A tryptophan on a helix, flanked by nonpolar side chains with acidic residues nearby, marked the site we are looking at. It belonged to a bacterial RelE/ParE family toxin from a type II toxin-antitoxin system, and our binder was an antibody Fv. Every structure was a model, and every verdict on binding was computed rather than measured.

The target: MKPLRFHPSVQRDINEAMDHYASISDSLGEGFWIELQEALANIEGAPGSHHFDQSGLRRFNLDRFPYNVLYVILEDRIRVQVVRHNSRRPSFGVRRSNG

The starting antibody: VH: QVQLQESGAELMKPGASVKLSCKTSGYSSTLYSMEWLKQRPGHGLEWVGEIVTYIGITKYNEKFKGRATFTADTSSNMAYMQLSSLTTEDSAIYYCARTSNVGGPYMKYWGQGTSVTVSS VL: DIVMTQSPSSLSVSAGEKVTLSCKSSQSLLFEDRNINFLAWYQQKPGQAPKLLIYGASTRASGVPDRFTGSGSGTDFTLTISSVQAEDLAVYYCQNYRLNQKTFGAGTKLELK

This is the structural model for those sequences.
């Protein structure tokens, strides 16, 4: 099982989403976090089983929250590229610098 | 296989501060919760608090709030707990425990425990 | 704070007996949106770190024998050992693991007669 790694900008992606839902209610913040953790666990456990986005990256859609996770499978790791709202343009986060 | 290695035993005087470390080895994701627990001899497990690594969110048991501080360095796979204003009641075994690589908030991996003794 | 109450505090049984350990929480551990109970059970033998047995109230962790069964929902949970073996002698802790609080019960000590 390959470890998950995250593009540095994903820290901001997650914190912004968490802050948004927590500002509405504690229950929504908790729900988003739970669904995100489930999504990341699914990606880690079965990284090759999810569809490709039109960007060429693999995509996992959250269930009740309008967010998706784009990622790529590398030789030694799985890199989460972006956590984004479904309403973002399809190119959002796709071409982030890898550092 | 993920493994946790805790720092060695500490002998402390009342009023001092101690900083305990917990190193994750093996393939692990950088986003997880590290939990810190206290167990006095003959007592049960007491949650001290947690840090969600990478994003930096911390939560503390109210009994330790203001005295316990959690930090983490994901580049070195290290997590730390600092406990200040020590009393003899702080003498205990302290565990670090963490969730799996990603997912489930249950404590799957456990360190071996660090003994802290506070004596006057 | 969520308070976790375990009963009995200790239990002495013969090998092969069925035992049931009780764990009650002061607030519901059921996250209704996902139908998930945030309750775990741990086994701790003398001189060792705790070992995860059950998560999600009823899911056995990898490598845990079939004789360990978790059940319950909301505020009332049980751990059942269908046929106690010598290696099962330990203290058993239940634990709430919701995001706001991670609290343990006081434990149930299981002893062999």
């Amino acid at each position: 099982m390959k470890p998950l790694r995250f593009h540095p900008s994903v820290q901001r992606d997650i914190n912004e989403a968490m802050d948004h839902y927590a500002s509405i209610s504690d229950s929504l913040g908790e729900g988003f976090w739970i669904e995100l953790q489930e999504a990341l666990a699914n990606i880690e456990g079965a990284p090759g089983s999810h569809h490709f986005d039109q960007s060429g990256l693999r995509r996992f859609n959250l269930d009740r929250f309008p967010y998706n996770v784009l990622y790529v499978i590398l030789e030694d790791r799985i890199r989460v590229q972006v956590v984004r709202h479904n309403s973002r343009r399809p190119s959002f986060g796709v071409r982030r610098s890898n550092g | 296989q993920v493994q946790l290695q805790e720092s060695g035993a500490e002998l402390m005087k009342p009023g001092a501060s101690v900083k305990l470390s917990c190193k994750t080895s093996g393939y692990s994701s950088t986003l997880y919760s590290m939990e810190w627990l206290k167990q006095r001899p003959g007592h049960g497990l007491e949650w001290v608090g947690e840090i969600v690594t990478y994003i930096g969110i911390t939560k503390y048991n109210e009994k330790f709030k203001g005295r316990a501080t959690f930090t983490a360095d994901t580049s070195s796979n290290m997590a730390y707990m600092q406990l200040s204003s020590l009393t003899t009641e702080d003498s205990a075994i302290y565990y670090c425990a963490r969730t799996s690589n990603v997912g489930g908030p249950y404590m799957k991996y456990w360190g071996q425990g660090t003994s802290v003794t506070v004596s006057s | 704070d969520i308070v976790m109450t375990q009963s009995p505090s200790s239990l002495s049984v013969s090998a092969g007996e069925k035992v049931t350990l009780s764990c009650k929480s002061s607030q519901s551990l059921l996250f209704e949106d996902r139908n998930i109970n945030f309750l775990a059970w741990y086994q701790q033998k003398p001189g060792q770190a705790p070992k995860l047995l059950i998560y999600g109230a009823s899911t056995r962790a990898s490598g845990v024998p079939d004789r360990f069964t978790g059940s319950g929902s909301g505020t009332d949970f049980t751990l059942t050992i269908s046929s106690v073996q010598a290696e099962d002698l330990a203290v058993y802790y239940c634990q709430n693991y919701r995001l706001n609080q991670k609290t343990f019960g006081a434990g149930t000590k299981l002893e062999l007669k």

Antibody residues carry HC or LC, for heavy or light chain, and are numbered sequentially along each. Unlabelled residues are the target's.

## HC I55V

Predicted binding after HC I55V was reduced. This CDR-H2 isoleucine had rested against Q11, I14 and W33. Valine, one carbon shorter, kept Q11 and I14 and added a backbone hydrogen bond to N15, but missed the tryptophan, which may have been the cost in this setting.

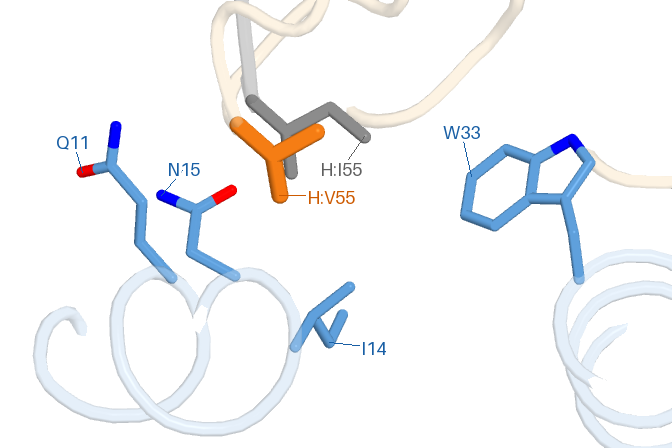
HC I55V near Q11, I14, N15 and W33, with the old side chain gray, the new one orange and target residues blue. In every panel, a dashed line is a polar contact in that particular model; the text follows the consensus of the predictions, so the two can differ.

## HC Y27E and L31D

HC Y27E with HC L31D was predicted to be highly unfavorable. In CDR-H1, the tyrosine had touched P3, and the leucine F6 and W33. The mutant could not be placed reliably on the target. Burying a carboxylate against aromatic rings is costly, so I suspect the aspartate, though neither mutation was tested alone.

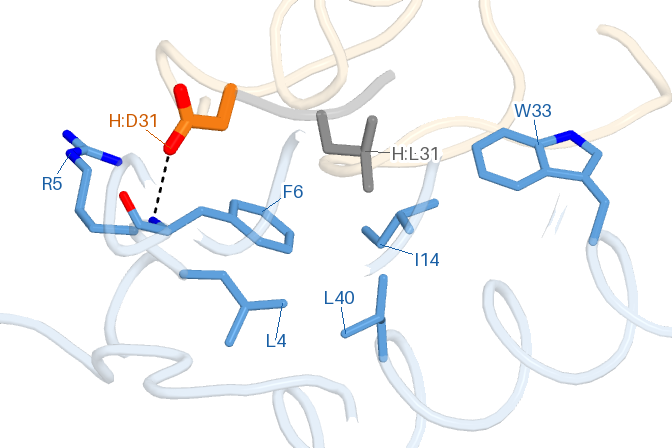
HC L31D with L4, R5, F6, I14, W33 and L40.

## LC F31L

With LC F31L, the antibody was expected to bind less avidly than the best design so far, still the original. The CDR-L1 phenylalanine had lain across E30, G31 and I34, whereas leucine only grazed E30 and I34. The salt bridge from LC D33 to R64 also went. A flat ring probably suited the helix surface that glycine left open.

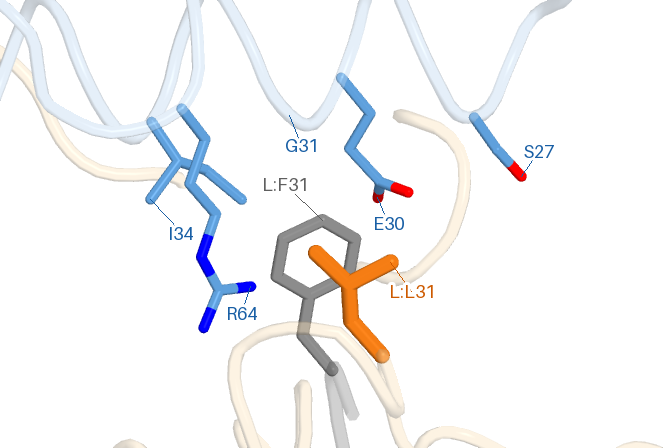
LC F31L with S27, E30, G31, I34 and R64.

## HC Y54F

Modelled binding after HC Y54F improved. Tyrosine had contacted F6 and Q11 and hydrogen-bonded to the H7 backbone. Without the hydroxyl, the pose shifted: the ring settled against F6, W33 and L40, while HC L31 gained L4, L40 and A41. Nonpolar packing apparently outweighed the lost hydrogen bonding. This became the best design so far.

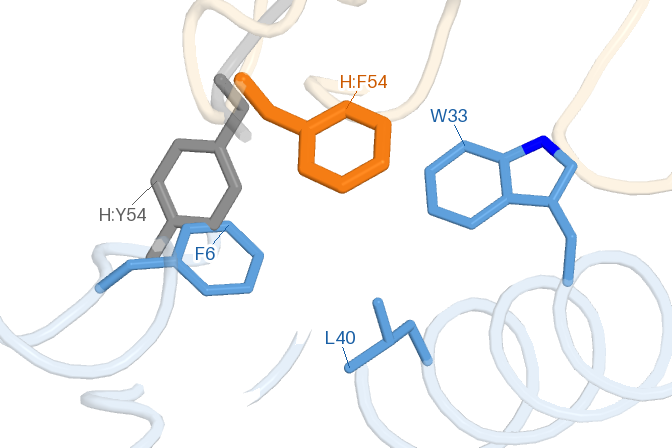
HC Y54F with F6, W33 and L40, the old binder overlaid on the new pose.

## HC I55E

HC I55E was computed to be strongly unfavorable. Isoleucine had by now nestled among F6, I14 and W33, and with glutamate no dependable pose emerged. That greasy patch presumably offered nothing to compensate a buried charge.

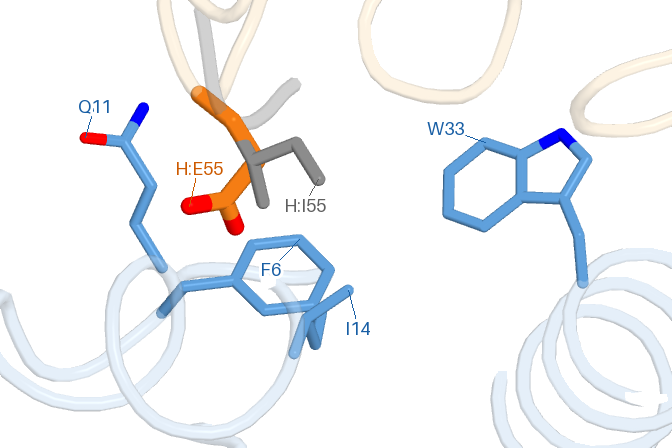
HC I55E overlaid on the earlier pose, with F6, Q11, I14 and W33.

## HC Y27D and LC L99I

The mutant with HC Y27D and LC L99I was predicted to bind less avidly than the best design so far. HC 27 had no lasting contact before or after. In CDR-L3, isoleucine kept the backbone hydrogen bond to E30 but leaned on E30 instead of D26. Either the altered branching or the added charge could have been responsible.

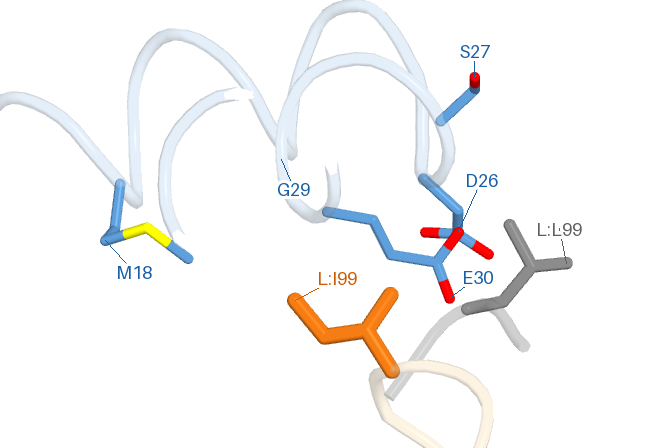
LC L99I with M18, D26, S27, G29 and E30.

## HC T30G and LC R98K

Computed binding fell after HC T30G with LC R98K. Threonine had touched P3 and hydrogen-bonded to L4 and E44, while glycine merely brushed L4 and F6. Arginine had formed a salt bridge with E30, which the shorter lysine hardly reached. The pose shifted too, and either loss could have mattered.

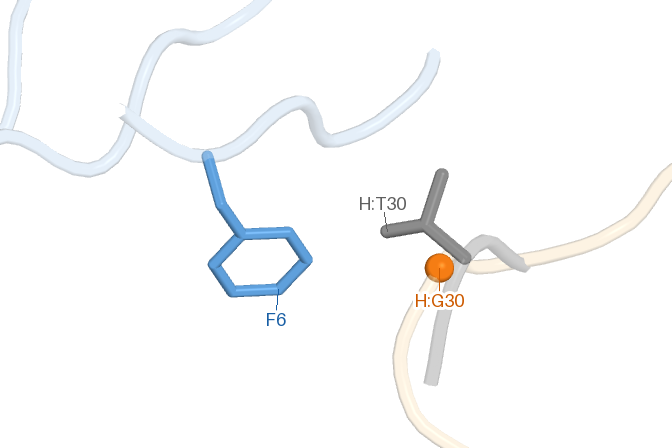
HC T30G with F6, the old binder overlaid on the new pose.

## HC I55V with HC F54

HC I55V, now beside HC F54, was predicted to be favorable. Valine gave up F6 and W33, kept I14, and moved its backbone hydrogen bond from Q11 to N15. As the pose shifted, HC S28 bonded to R5 through its backbone and HC L31 regained F6. Recall that this mutation had lost beside tyrosine, so the preferred size seemed to depend on the neighbor. We carried it forward.

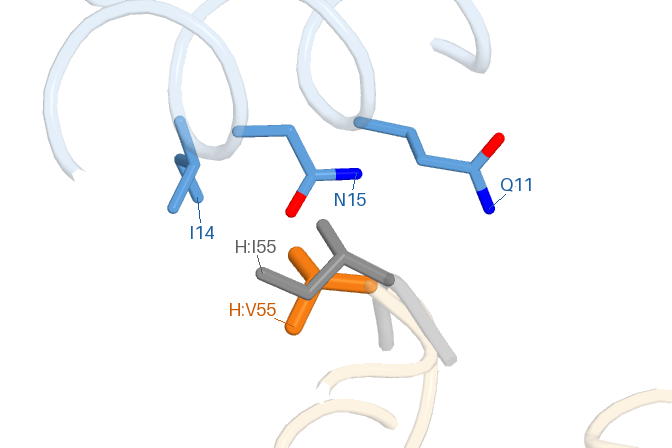
HC I55V with Q11, I14 and N15, the old binder overlaid on the new pose.

## HC S28G and LC F31W

With HC S28G and LC F31W, the antibody was expected to bind far less avidly than the best design so far. Glycine kept the backbone bond to R5, and tryptophan still covered G31 and I34, although LC D33 lost its salt bridge to R64. These contacts did not account for so large a drop.

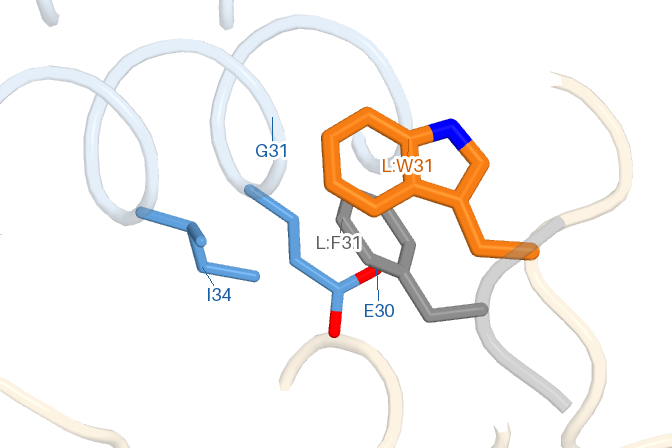
LC F31W with E30, G31 and I34.

## LC Y97W

Predicted binding after LC Y97W was essentially unchanged. Tyrosine had scarcely touched E30, and tryptophan made no stable contact, so the position seemed peripheral. We kept the tyrosine.

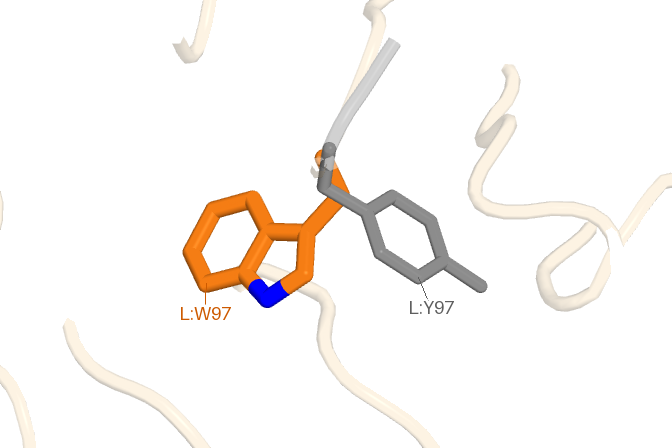
LC Y97W, with no target residue near enough to draw.

## HC T30S and N101Q

HC T30S with HC N101Q was favorable in the model. Serine traded threonine's packing on R5 for light contact with L4, R5 and F6. In CDR-H3, asparagine had only skimmed E44, whereas the longer glutamine lay against Q37 and A41. HC V55 also picked up Q11. Glutamine's reach was a plausible explanation, but the pair shared the credit, and both stayed.

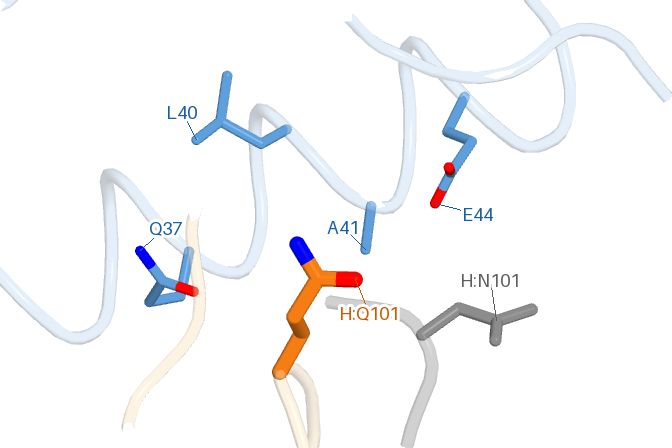
HC N101Q with Q37, L40, A41 and E44, the old binder overlaid on the new pose.

## LC E32K

The LC E32K mutant was predicted to bind less avidly than the best design so far. Neither side chain held any steady contact with the target. Elsewhere, HC V55 lost Q11, HC Q101 lost A41 and LC L99 lost D26, so any effect of this charge reversal was probably indirect.

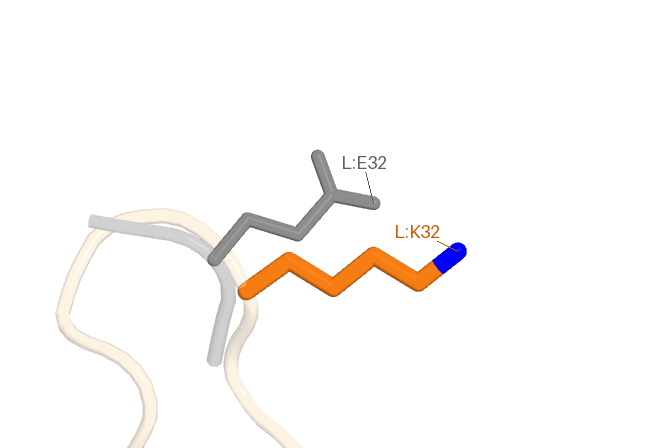
LC E32K, with no target residue near enough to draw.

## LC L99H

Modelled binding after LC L99H dropped sharply. Leucine had packed against D26 and S27, but histidine retained only the backbone hydrogen bond to E30. Across the interface, HC I57 lost M18. The more polar, rigid ring apparently could not fill the leucine's place.

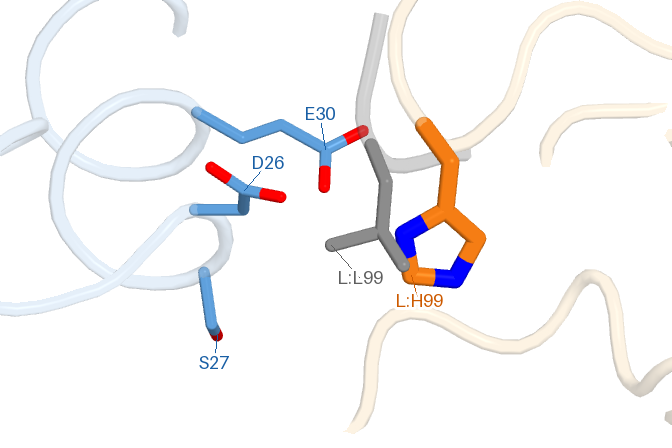
LC L99H with D26, S27 and E30.

## HC V52A

HC V52A was predicted to be very unfavorable. Valine had pressed against W33, while alanine met Q11 in a shifted pose that lost the backbone bonds to R5 and N15 and the contact with M18. This small CDR-H2 side chain may have braced the whole arrangement against the tryptophan.

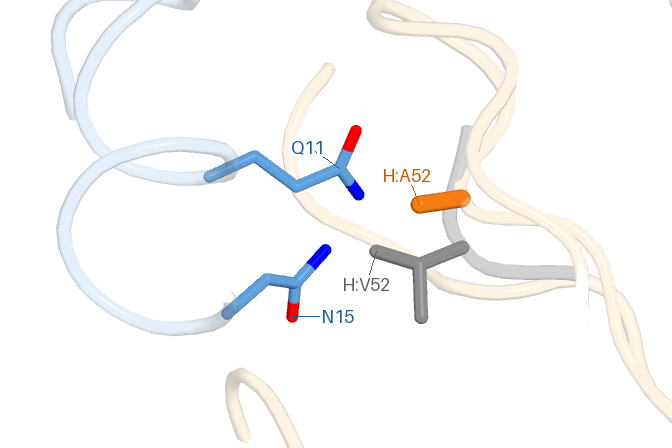
HC V52A with Q11 and N15, the old binder overlaid on the new pose.

## HC F54Y and Q101N

With HC F54Y and HC Q101N, the antibody was expected to bind far less avidly than the best design so far. Tyrosine added hydrogen bonds to the backbone of H7, P8 and Q11 but lost V10. Asparagine bonded to E44, abandoning Q37 and A41, and HC L31 lost W33. The new hydrogen bonds seemingly failed to repay the lost packing, though the two reversions could not be separated.

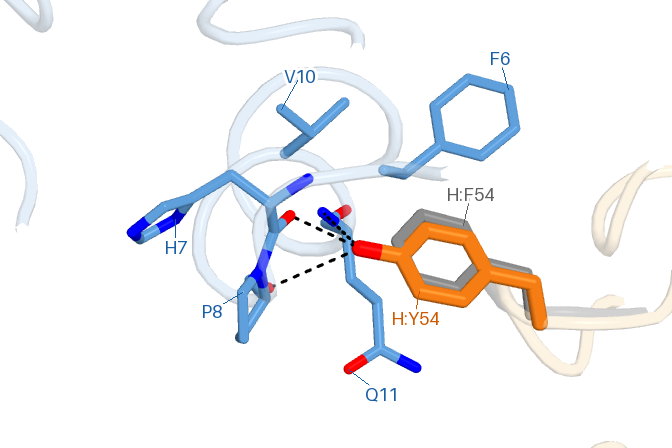
HC F54Y with F6, H7, P8, V10 and Q11.

## What the target asked for

The best design overall carried HC T30S, Y54F, I55V and N101Q. It had a confidently modelled interface and far better predicted binding than the start.

Its sequence: VH: QVQLQESGAELMKPGASVKLSCKTSGYSSSLYSMEWLKQRPGHGLEWVGEIVTFVGITKYNEKFKGRATFTADTSSNMAYMQLSSLTTEDSAIYYCARTSQVGGPYMKYWGQGTSVTVSS VL: DIVMTQSPSSLSVSAGEKVTLSCKSSQSLLFEDRNINFLAWYQQKPGQAPKLLIYGASTRASGVPDRFTGSGSGTDFTLTISSVQAEDLAVYYCQNYRLNQKTFGAGTKLELK

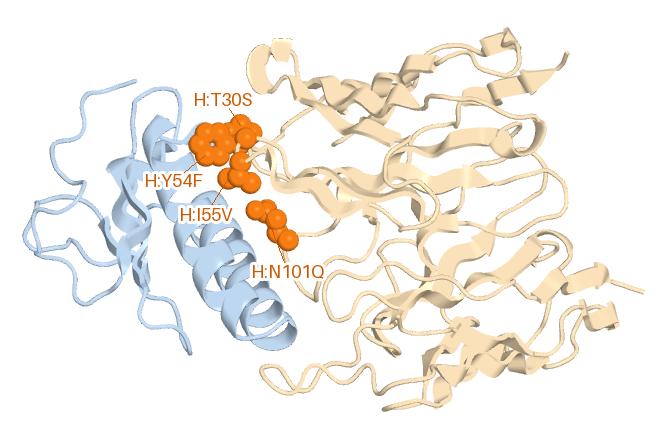
The final complex, with the target pale blue, the binder pale orange and mutated side chains as orange spheres.

So what should you take away? The predictions favored a nonpolar center: leucine at HC 31 against F6 and W33, valine at HC 52 against W33, phenylalanine at HC 54 against F6, V10 and Q11, and, with that phenylalanine present, valine at HC 55 against Q11 and I14. Glutamine at HC 101 reached Q37 and A41, though it was favored only as a pair with HC S30.

On the light chain, they favored phenylalanine at LC 31 over G31 and I34, and leucine at LC 99 against D26 and S27. Complementary charges lined the rim, with LC R98 meeting E30, LC R34 meeting E35, E38 and D63, and LC D33 meeting R64, although none was mutated alone.

The predictions argued against putting acids into the nonpolar center, shrinking HC V52, reversing the charge of LC E32, and trading close packing for extra hydrogen bonds.